# Nanobody side chains against a YdhG-like domain

The surface covered by this nanobody lay across several strands and neighbouring loops of its target, a YdhG-like domain-containing protein. It mixed aromatic and aliphatic side chains with polar groups and lysines. Every structure and outcome described here came from a model's prediction, not from an experiment.

Target sequence: MEVFEEYLAGIDHPEHRARMEEVLGWVAETFPNLTPKIAWNQPMFTDHGTFIIGFSVAKNHLAVAPESAGIDRFSEEIVQAGYDHTKQLVRFRWDRPVDFSLLEKMIEFNIADKADCSTFWRK

Starting nanobody: EVQLVESGGGLVQPGRSLTLSCAASGFTITGYMMGWYRQAPGKQRELVAAIADDDTEYADSVKGRFTISRDNAKNSIYLQMNSLRPEDTALYYCAAEHFPDRDIKYWGQGTQVTVSS

Folding the sequences together gives this model.
């Protein structure tokens, strides 16, 4: 992913960089119709101009941002997968495996739920 | 020290214009979703306009009248307020929102805009 190359190079921790590269690559391969972009210095994917999913690096986790509606829809599954969450973020701790099945469901939900969305964020 | 300093508020007659400015120091605005909020007496603080990269967003009540812009070289954002109305009277705040948590990380002190005959 050329759009993410500079972002990834800026991640100092090699294992965190590799993990983020794996996750971003997986999203791009699994959802080839999403548009990858960098906004606010963070990687994300959009569909027809609307935000679908975004990511960031924190000290102890890879943060996943599916909007609050995504958190609400999947709060039980997030907890069952062993992850913490806030109102806006799922925290994929570095010391645990990535649950790609959960990630896929969140992205599929947002693609479908925002199919008619004409703004960047949900209203 | 991080600061957001608003200026340009004042007393104006209905139908007139004002330009608000917000100068940031201690951080670079390009990494944030920057915005203007306002709070009228007895009301909750509400988003007026936001700018992120080249994308802008406006409250319905100000669309077509207000324009947010930014100048990265001056590390500043602006709010051009045209066709002002008495209901635009409020304390106007500059704010910096962090992605992806969507928390407002920094607030300005605010500048008063009063629209009255």
């Amino acid at each position: 992913m050329e759009v993410f190359e500079e972002y990834l190079a800026g991640i100092d921790h090699p294992e965190h960089r590799a993990r983020m590269e794996e996750v971003l690559g997986w999203v791009a391969e699994t959802f080839p119709n999403l548009t990858p972009k960098i906004a606010w210095n963070q990687p994300m994917f959009t569909d027809h101009g609307t935000f679908i999913i975004g990511f960031s690096v924190a000290k102890n986790h890879l943060a996943v941002a599916p909007e609050s509606a995504g958190i609400d829809r999947f709060s039980e599954e997030i907890v069952q997968a062993g992850y913490d969450h806030t109102k806006q973020l799922v925290r994929f701790r570095w010391d645990r495996p990535v649950d790609f099945s959960l990630l896929e469901k969140m992205i599929e939900f947002n693609i479908a739920d925002k199919a008619d969305c004409s703004t960047f964020w949900r209203k | 020290e991080v600061q957001l300093v608003e200026s340009g508020g004042g007393l104006v007659q209905p139908g007139r214009s004002l330009t608000l400015s917000c100068a940031a120091s201690g951080f670079t605005i390009t990494g944030y979703m920057m915005g203007w909020y306002r709070q009228a007496p007895g009301k909750q603080r509400e988003l007026v306009a936001a700018i992120a990269d080249d994308d802008t967003e406006y409250a319905d009540s100000v669309k077509g009248r207000f324009t947010i812009s930014r100048d990265n070289a001056k590390n500043s954002i602006y709010l051009q307020m045209n066709s002002l109305r008495p209901e635009d009277t409020a304390l106007y705040y500059c704010a910096a929102e962090h992605f992806p948590d969507r928390d407002i990380k920094y607030w300005g002190q605010g500048t008063q805009v009063t629209v009255s005959s």

Residues were numbered sequentially along each chain, without an antibody numbering scheme. Each candidate was made from, and compared with, the best design so far, called the reference.

## The CDR3 and CDR1 loops

For the P100D candidate, altered in CDR3, the interface was predicted to bind worse than that of the starting design. The mutation replaced a rigid proline ring with a short acidic side chain. Neither design could be placed reliably on the target, so no contacts explained the difference.

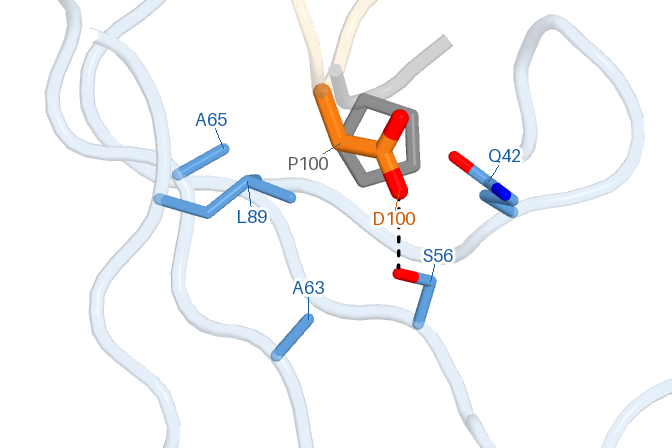
P100D is shown with target Gln42, Ser56 and Leu89, with the old side chain gray, the new one orange and target residues blue. The close-ups each come from a single predicted structure, whose polar contacts are dashed; some don't hold up in repeat predictions, and the text doesn't count them.

P100L seemed to hurt predicted binding as well, and the pose remained uncertain. Since both a charged and a hydrophobic replacement fell behind, proline's restraint on the backbone may have mattered more than polarity.

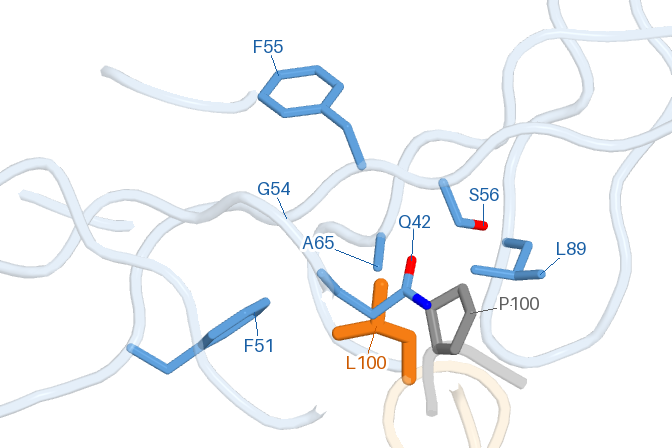
P100L is shown with target Phe51, Ser56 and Leu89.

After Y32W in CDR1, the binder was expected to hold the target more loosely than the reference did. Tryptophan kept the position aromatic but added bulk and removed the hydroxyl. Without a dependable pose for either design, the cause stayed unclear.

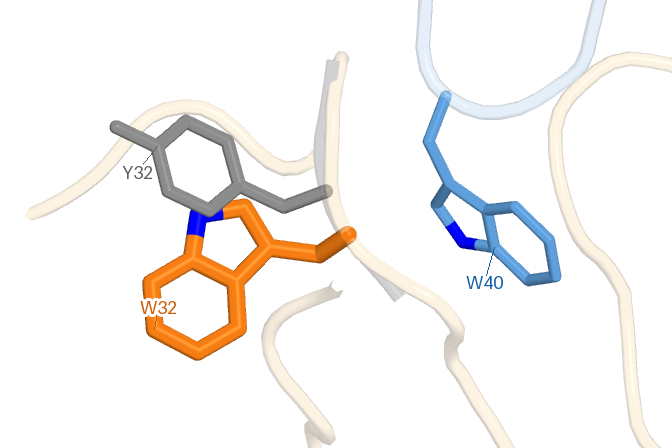
Y32W is shown with target Trp40.

## CDR2 alongside CDR1

Carrying G31N in CDR1 with D55F and E57D in CDR2, the modelled complex appeared far more stable than the reference. The binder now took up a well-defined position. Its Phe55 lay against target Trp40 and Phe120, while its Asn31 grazed target Trp40 and Asn41, and its Asp57 just reached target Thr119 and Lys123.

A phenyl ring plausibly suited that aromatic patch better than aspartate, whose charge is costly to remove from water. However, asparagine also restricts a backbone more than glycine does, and E57D shortened an acidic side chain, so no one mutation could take the credit. All three were carried forward in the new reference.

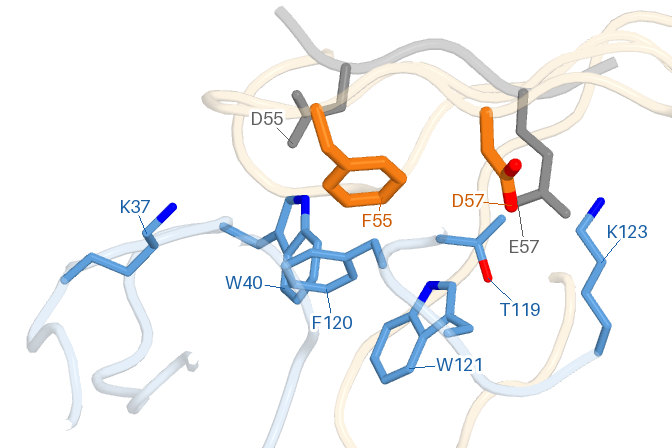
D55F and E57D are shown with target Trp40, Thr119, Phe120 and Lys123.

## The middle of CDR3

For the P100I candidate, predicted binding was far worse. In the reference, binder Pro100 rested against target Ser56 and Leu89; with isoleucine, the complex lost its defined arrangement. Isoleucine offered ample nonpolar surface, so this result, like the earlier replacements, suggested a need for proline's compact shape or backbone restraint.

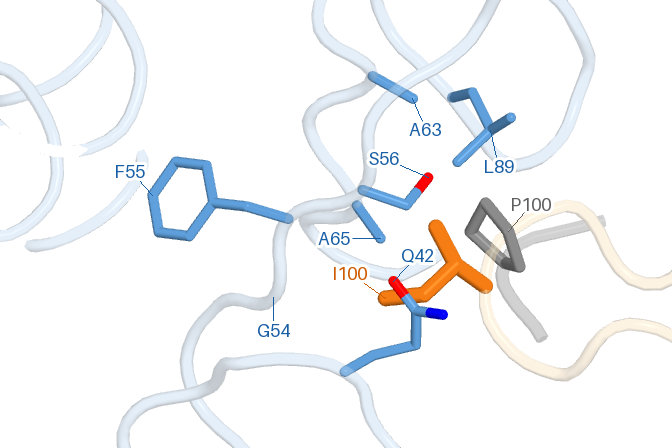
P100I is shown with target Ser56, Ala65 and Leu89.

R102I seemed to hurt computed binding severely. Binder Arg102 had lain against target Gln88 and Trp121, whereas the isoleucine candidate had no reliable placement. Arginine's long chain ends in a flat, positive group that can suit both an amide and an aromatic ring, a combination that a short, branched hydrocarbon probably could not supply.

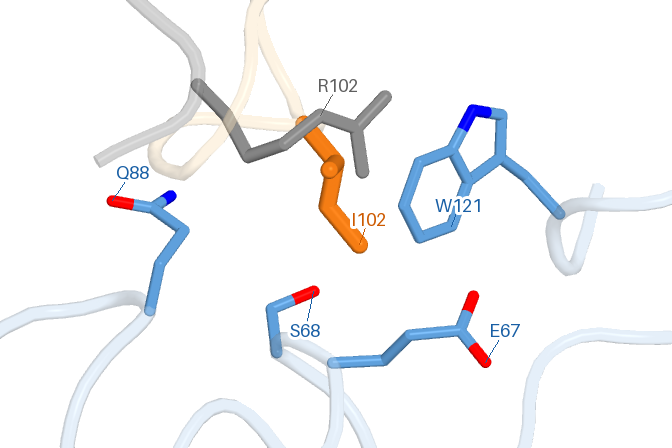
R102I is shown with target Glu67, Ser68, Gln88 and Trp121.

## Around target Trp40 and Trp121

After T30I, Y32M and M33L in CDR1, the binder was predicted to hold on far more loosely than the reference. Its Thr30 and Tyr32 had only brushed target Trp40, while its Met33 had fitted against both Trp40 and Trp121. No trustworthy pose remained. Losing a ring or adding branched side chains could have disturbed the loop, but the three effects could not be separated.

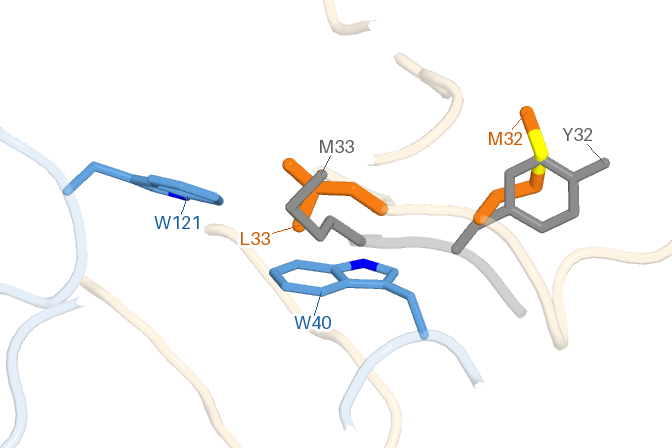
M33L and Y32M are shown with target Trp40 and Trp121.

Carrying A52V and F55I in CDR2 with R102M in CDR3, the computed complex appeared much less stable than the reference. Binder Ala52 had met target Trp40, binder Phe55 had met Trp40 and Phe120, and binder Arg102 had met Gln88 and Trp121. The mutations added bulk, removed a ring and removed a charge, respectively. Any of these might have left the binder without a settled position.

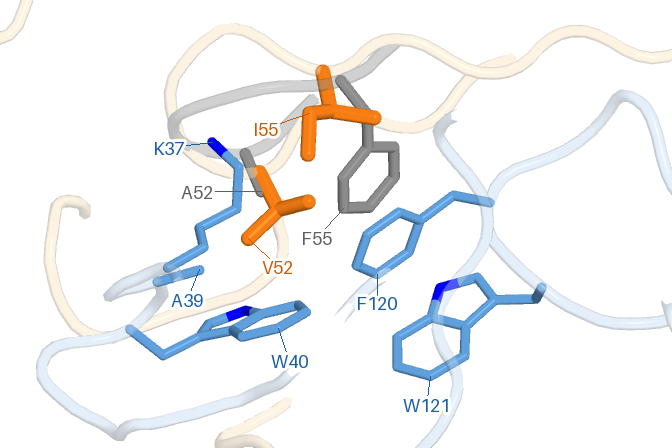
F55I and A52V are shown with target Trp40, Phe120 and Trp121.

For the R102L candidate, the interface was expected to bind far worse. Arginine's contacts with target Gln88 and Trp121 gave way to an uncertain pose. Leucine branches farther from the backbone than isoleucine, so the position of the branch seemed unlikely to be the whole problem.

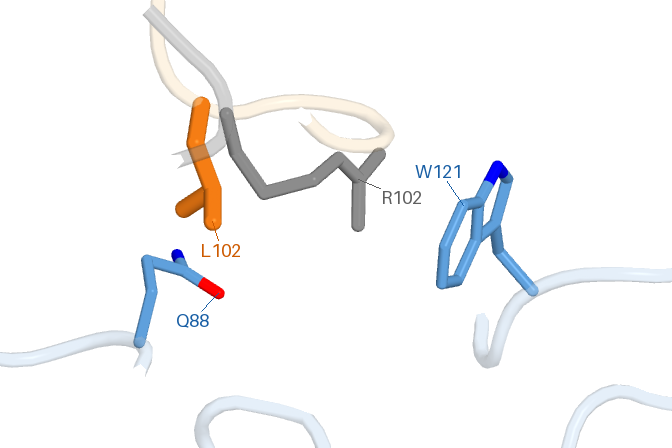
R102L is shown laid onto the earlier design's pose, with target Gln88 and Trp121.

D101W, next door in CDR3, seemed to do great harm to predicted binding. Binder Asp101 had made only glancing contact with target Gln88 and Leu89, yet the tryptophan candidate could not be placed with confidence. Such light contacts explained little; the large ring may have crowded the interface or reshaped the loop.

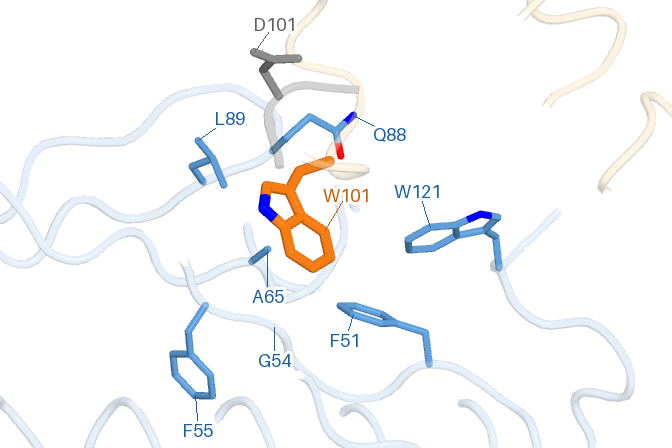
D101W is shown with target Phe51, Gln88, Leu89 and Trp121.

After R102V, the modelled binder held the target far more loosely than the reference did, and its position became unclear. Valine had neither the charge nor, presumably, the reach to stand in for arginine against target Gln88 and Trp121.

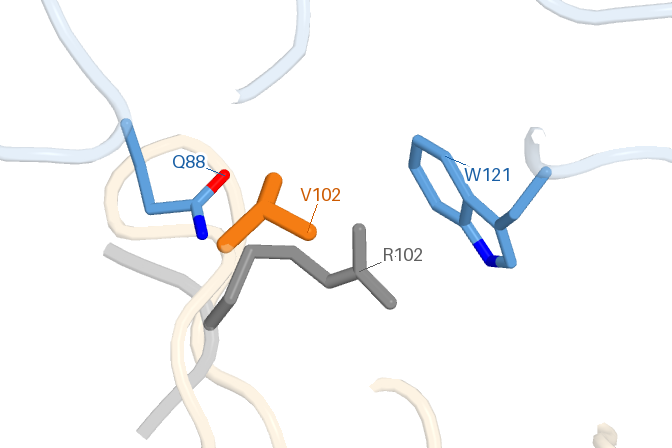
R102V is shown with target Gln88 and Trp121.

Carrying Y32N, the predicted complex appeared far less stable than the reference. Binder Tyr32 had merely skimmed target Trp40, which hardly accounted for the loss of a defined pose. As the larger tryptophan had also fared worse in the starting design, tyrosine's particular shape may have helped to support CDR1.

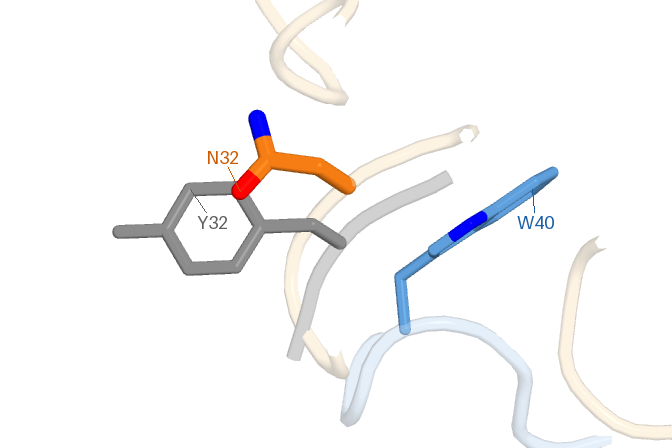
Y32N is shown with target Trp40.

For the R102E candidate, computed binding was far worse. The mutation reversed the charge beside target Gln88 and Trp121, and no dependable pose survived. A negative group is a poor partner for an aromatic face, and polarity alone apparently replaced arginine no better than hydrophobicity had.

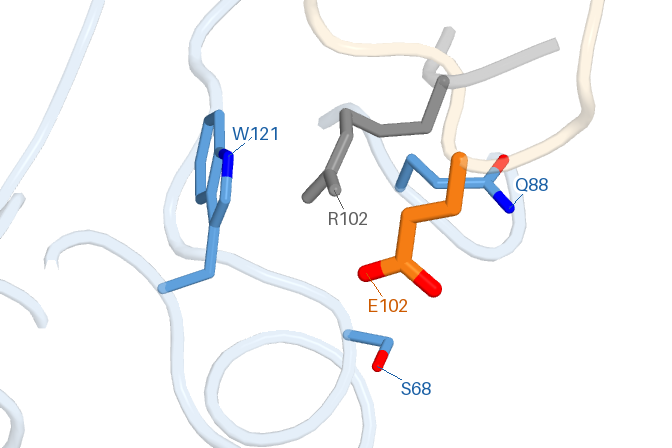
R102E is shown with target Ser68, Gln88 and Trp121.

A52G in CDR2 seemed to help predicted binding. Binder Ala52 had pressed against target Trp40, whereas glycine made no persistent target contact. Elsewhere, binder Asp57 gained packing against target Thr119, and binder Phe99 against target Met44. Removing the methyl group may have let the surfaces settle together, which would also be consistent with the setback in the candidate that included the bulkier Val52. Gly52 became part of the reference.

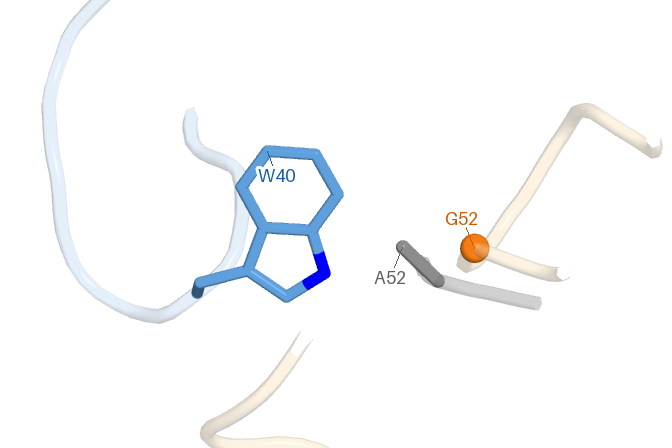
A52G is shown with target Trp40.

After R102T, the binder was expected to grip the target far more loosely than this new reference. Arginine had still rested against target Gln88 and Trp121, while threonine left the pose unresolved. Like every other replacement tried there, it lacked arginine's length and positive charge, either of which may have mattered.

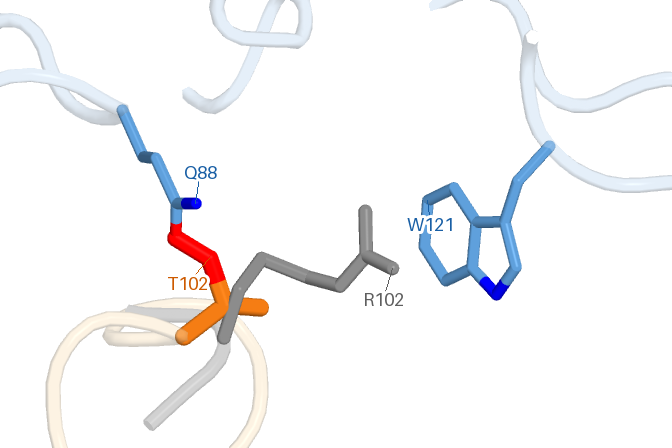
R102T is shown with target Gln88 and Trp121.

Carrying M33E in CDR1, the modelled complex appeared more stable than the reference. Binder Met33 had nestled against target Trp40 and Trp121; glutamate kept the packing with Trp40 and formed a hydrogen bond to Trp121. Its methylene groups could lie against one ring while its carboxylate accepted a bond, plausibly from the other ring's NH. That apparently outweighed the loss of a hydrogen bond from binder Asp57 to the backbone of target Phe120, and the mutation was kept.

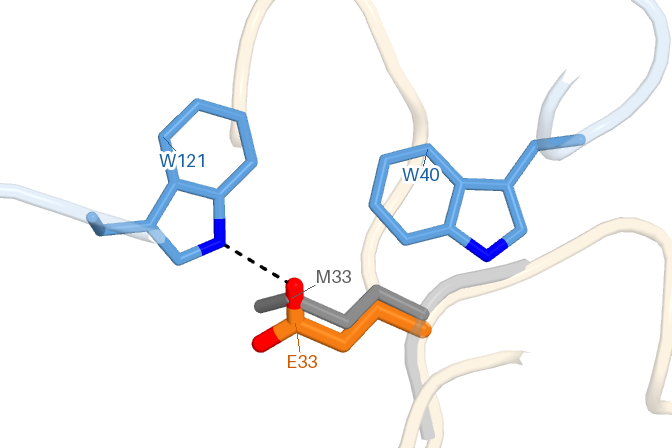
M33E is shown with target Trp40 and Trp121.

## The whole interface

The best design overall combined G31N, M33E, A52G, D55F and E57D. It ranked far above the start in predicted binding, and its interface was modelled with confidence.

Final nanobody: EVQLVESGGGLVQPGRSLTLSCAASGFTITNYEMGWYRQAPGKQRELVAAIGDDFTDYADSVKGRFTISRDNAKNSIYLQMNSLRPEDTALYYCAAEHFPDRDIKYWGQGTQVTVSS

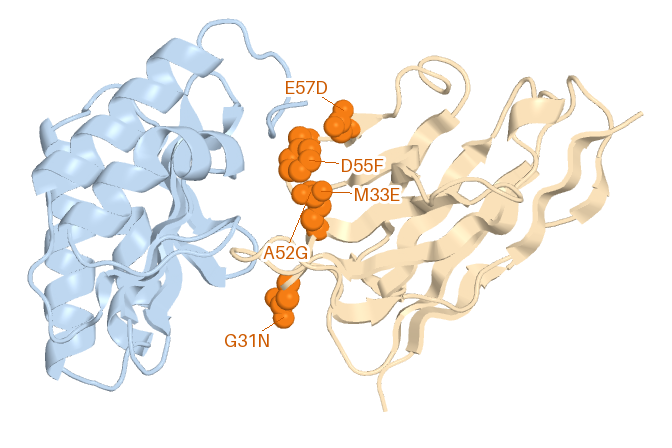
The whole final complex is shown with the target pale blue, the binder pale orange and the side chains that differ from the start as orange spheres.

The predictions favored a binder built around target Trp40 and Trp121. In CDR1, Glu33 engaged both, Asn31 hydrogen-bonded to target Asn41, and the backbone of Tyr32 hydrogen-bonded to target Trp40. In CDR2, the favored arrangement combined glycine at 52 with an aromatic Phe55 against target Trp40 and Phe120. Acidic binder residues Asp54 and Asp57 formed salt bridges with target Lys37 and Lys123, respectively, although the binder's framework Lys63 placed a like charge near the latter. Asn31, Phe55 and Asp57 were supported only as a group.

In CDR3, binder Phe99 lay against target Trp40, Gln42, Met44, Phe51, Gly54, Ala65 and Trp121, suggesting an aromatic anchor, though it was never varied. Beside it, the predictions favored a rigid proline at 100 and a long, positive arginine at 102. They argued against replacing either, exchanging Tyr32 or putting a bulky ring at 101. Despite this target's aromatic surface, they favored side chains with suitable shapes and polar partners over simply adding hydrophobic bulk.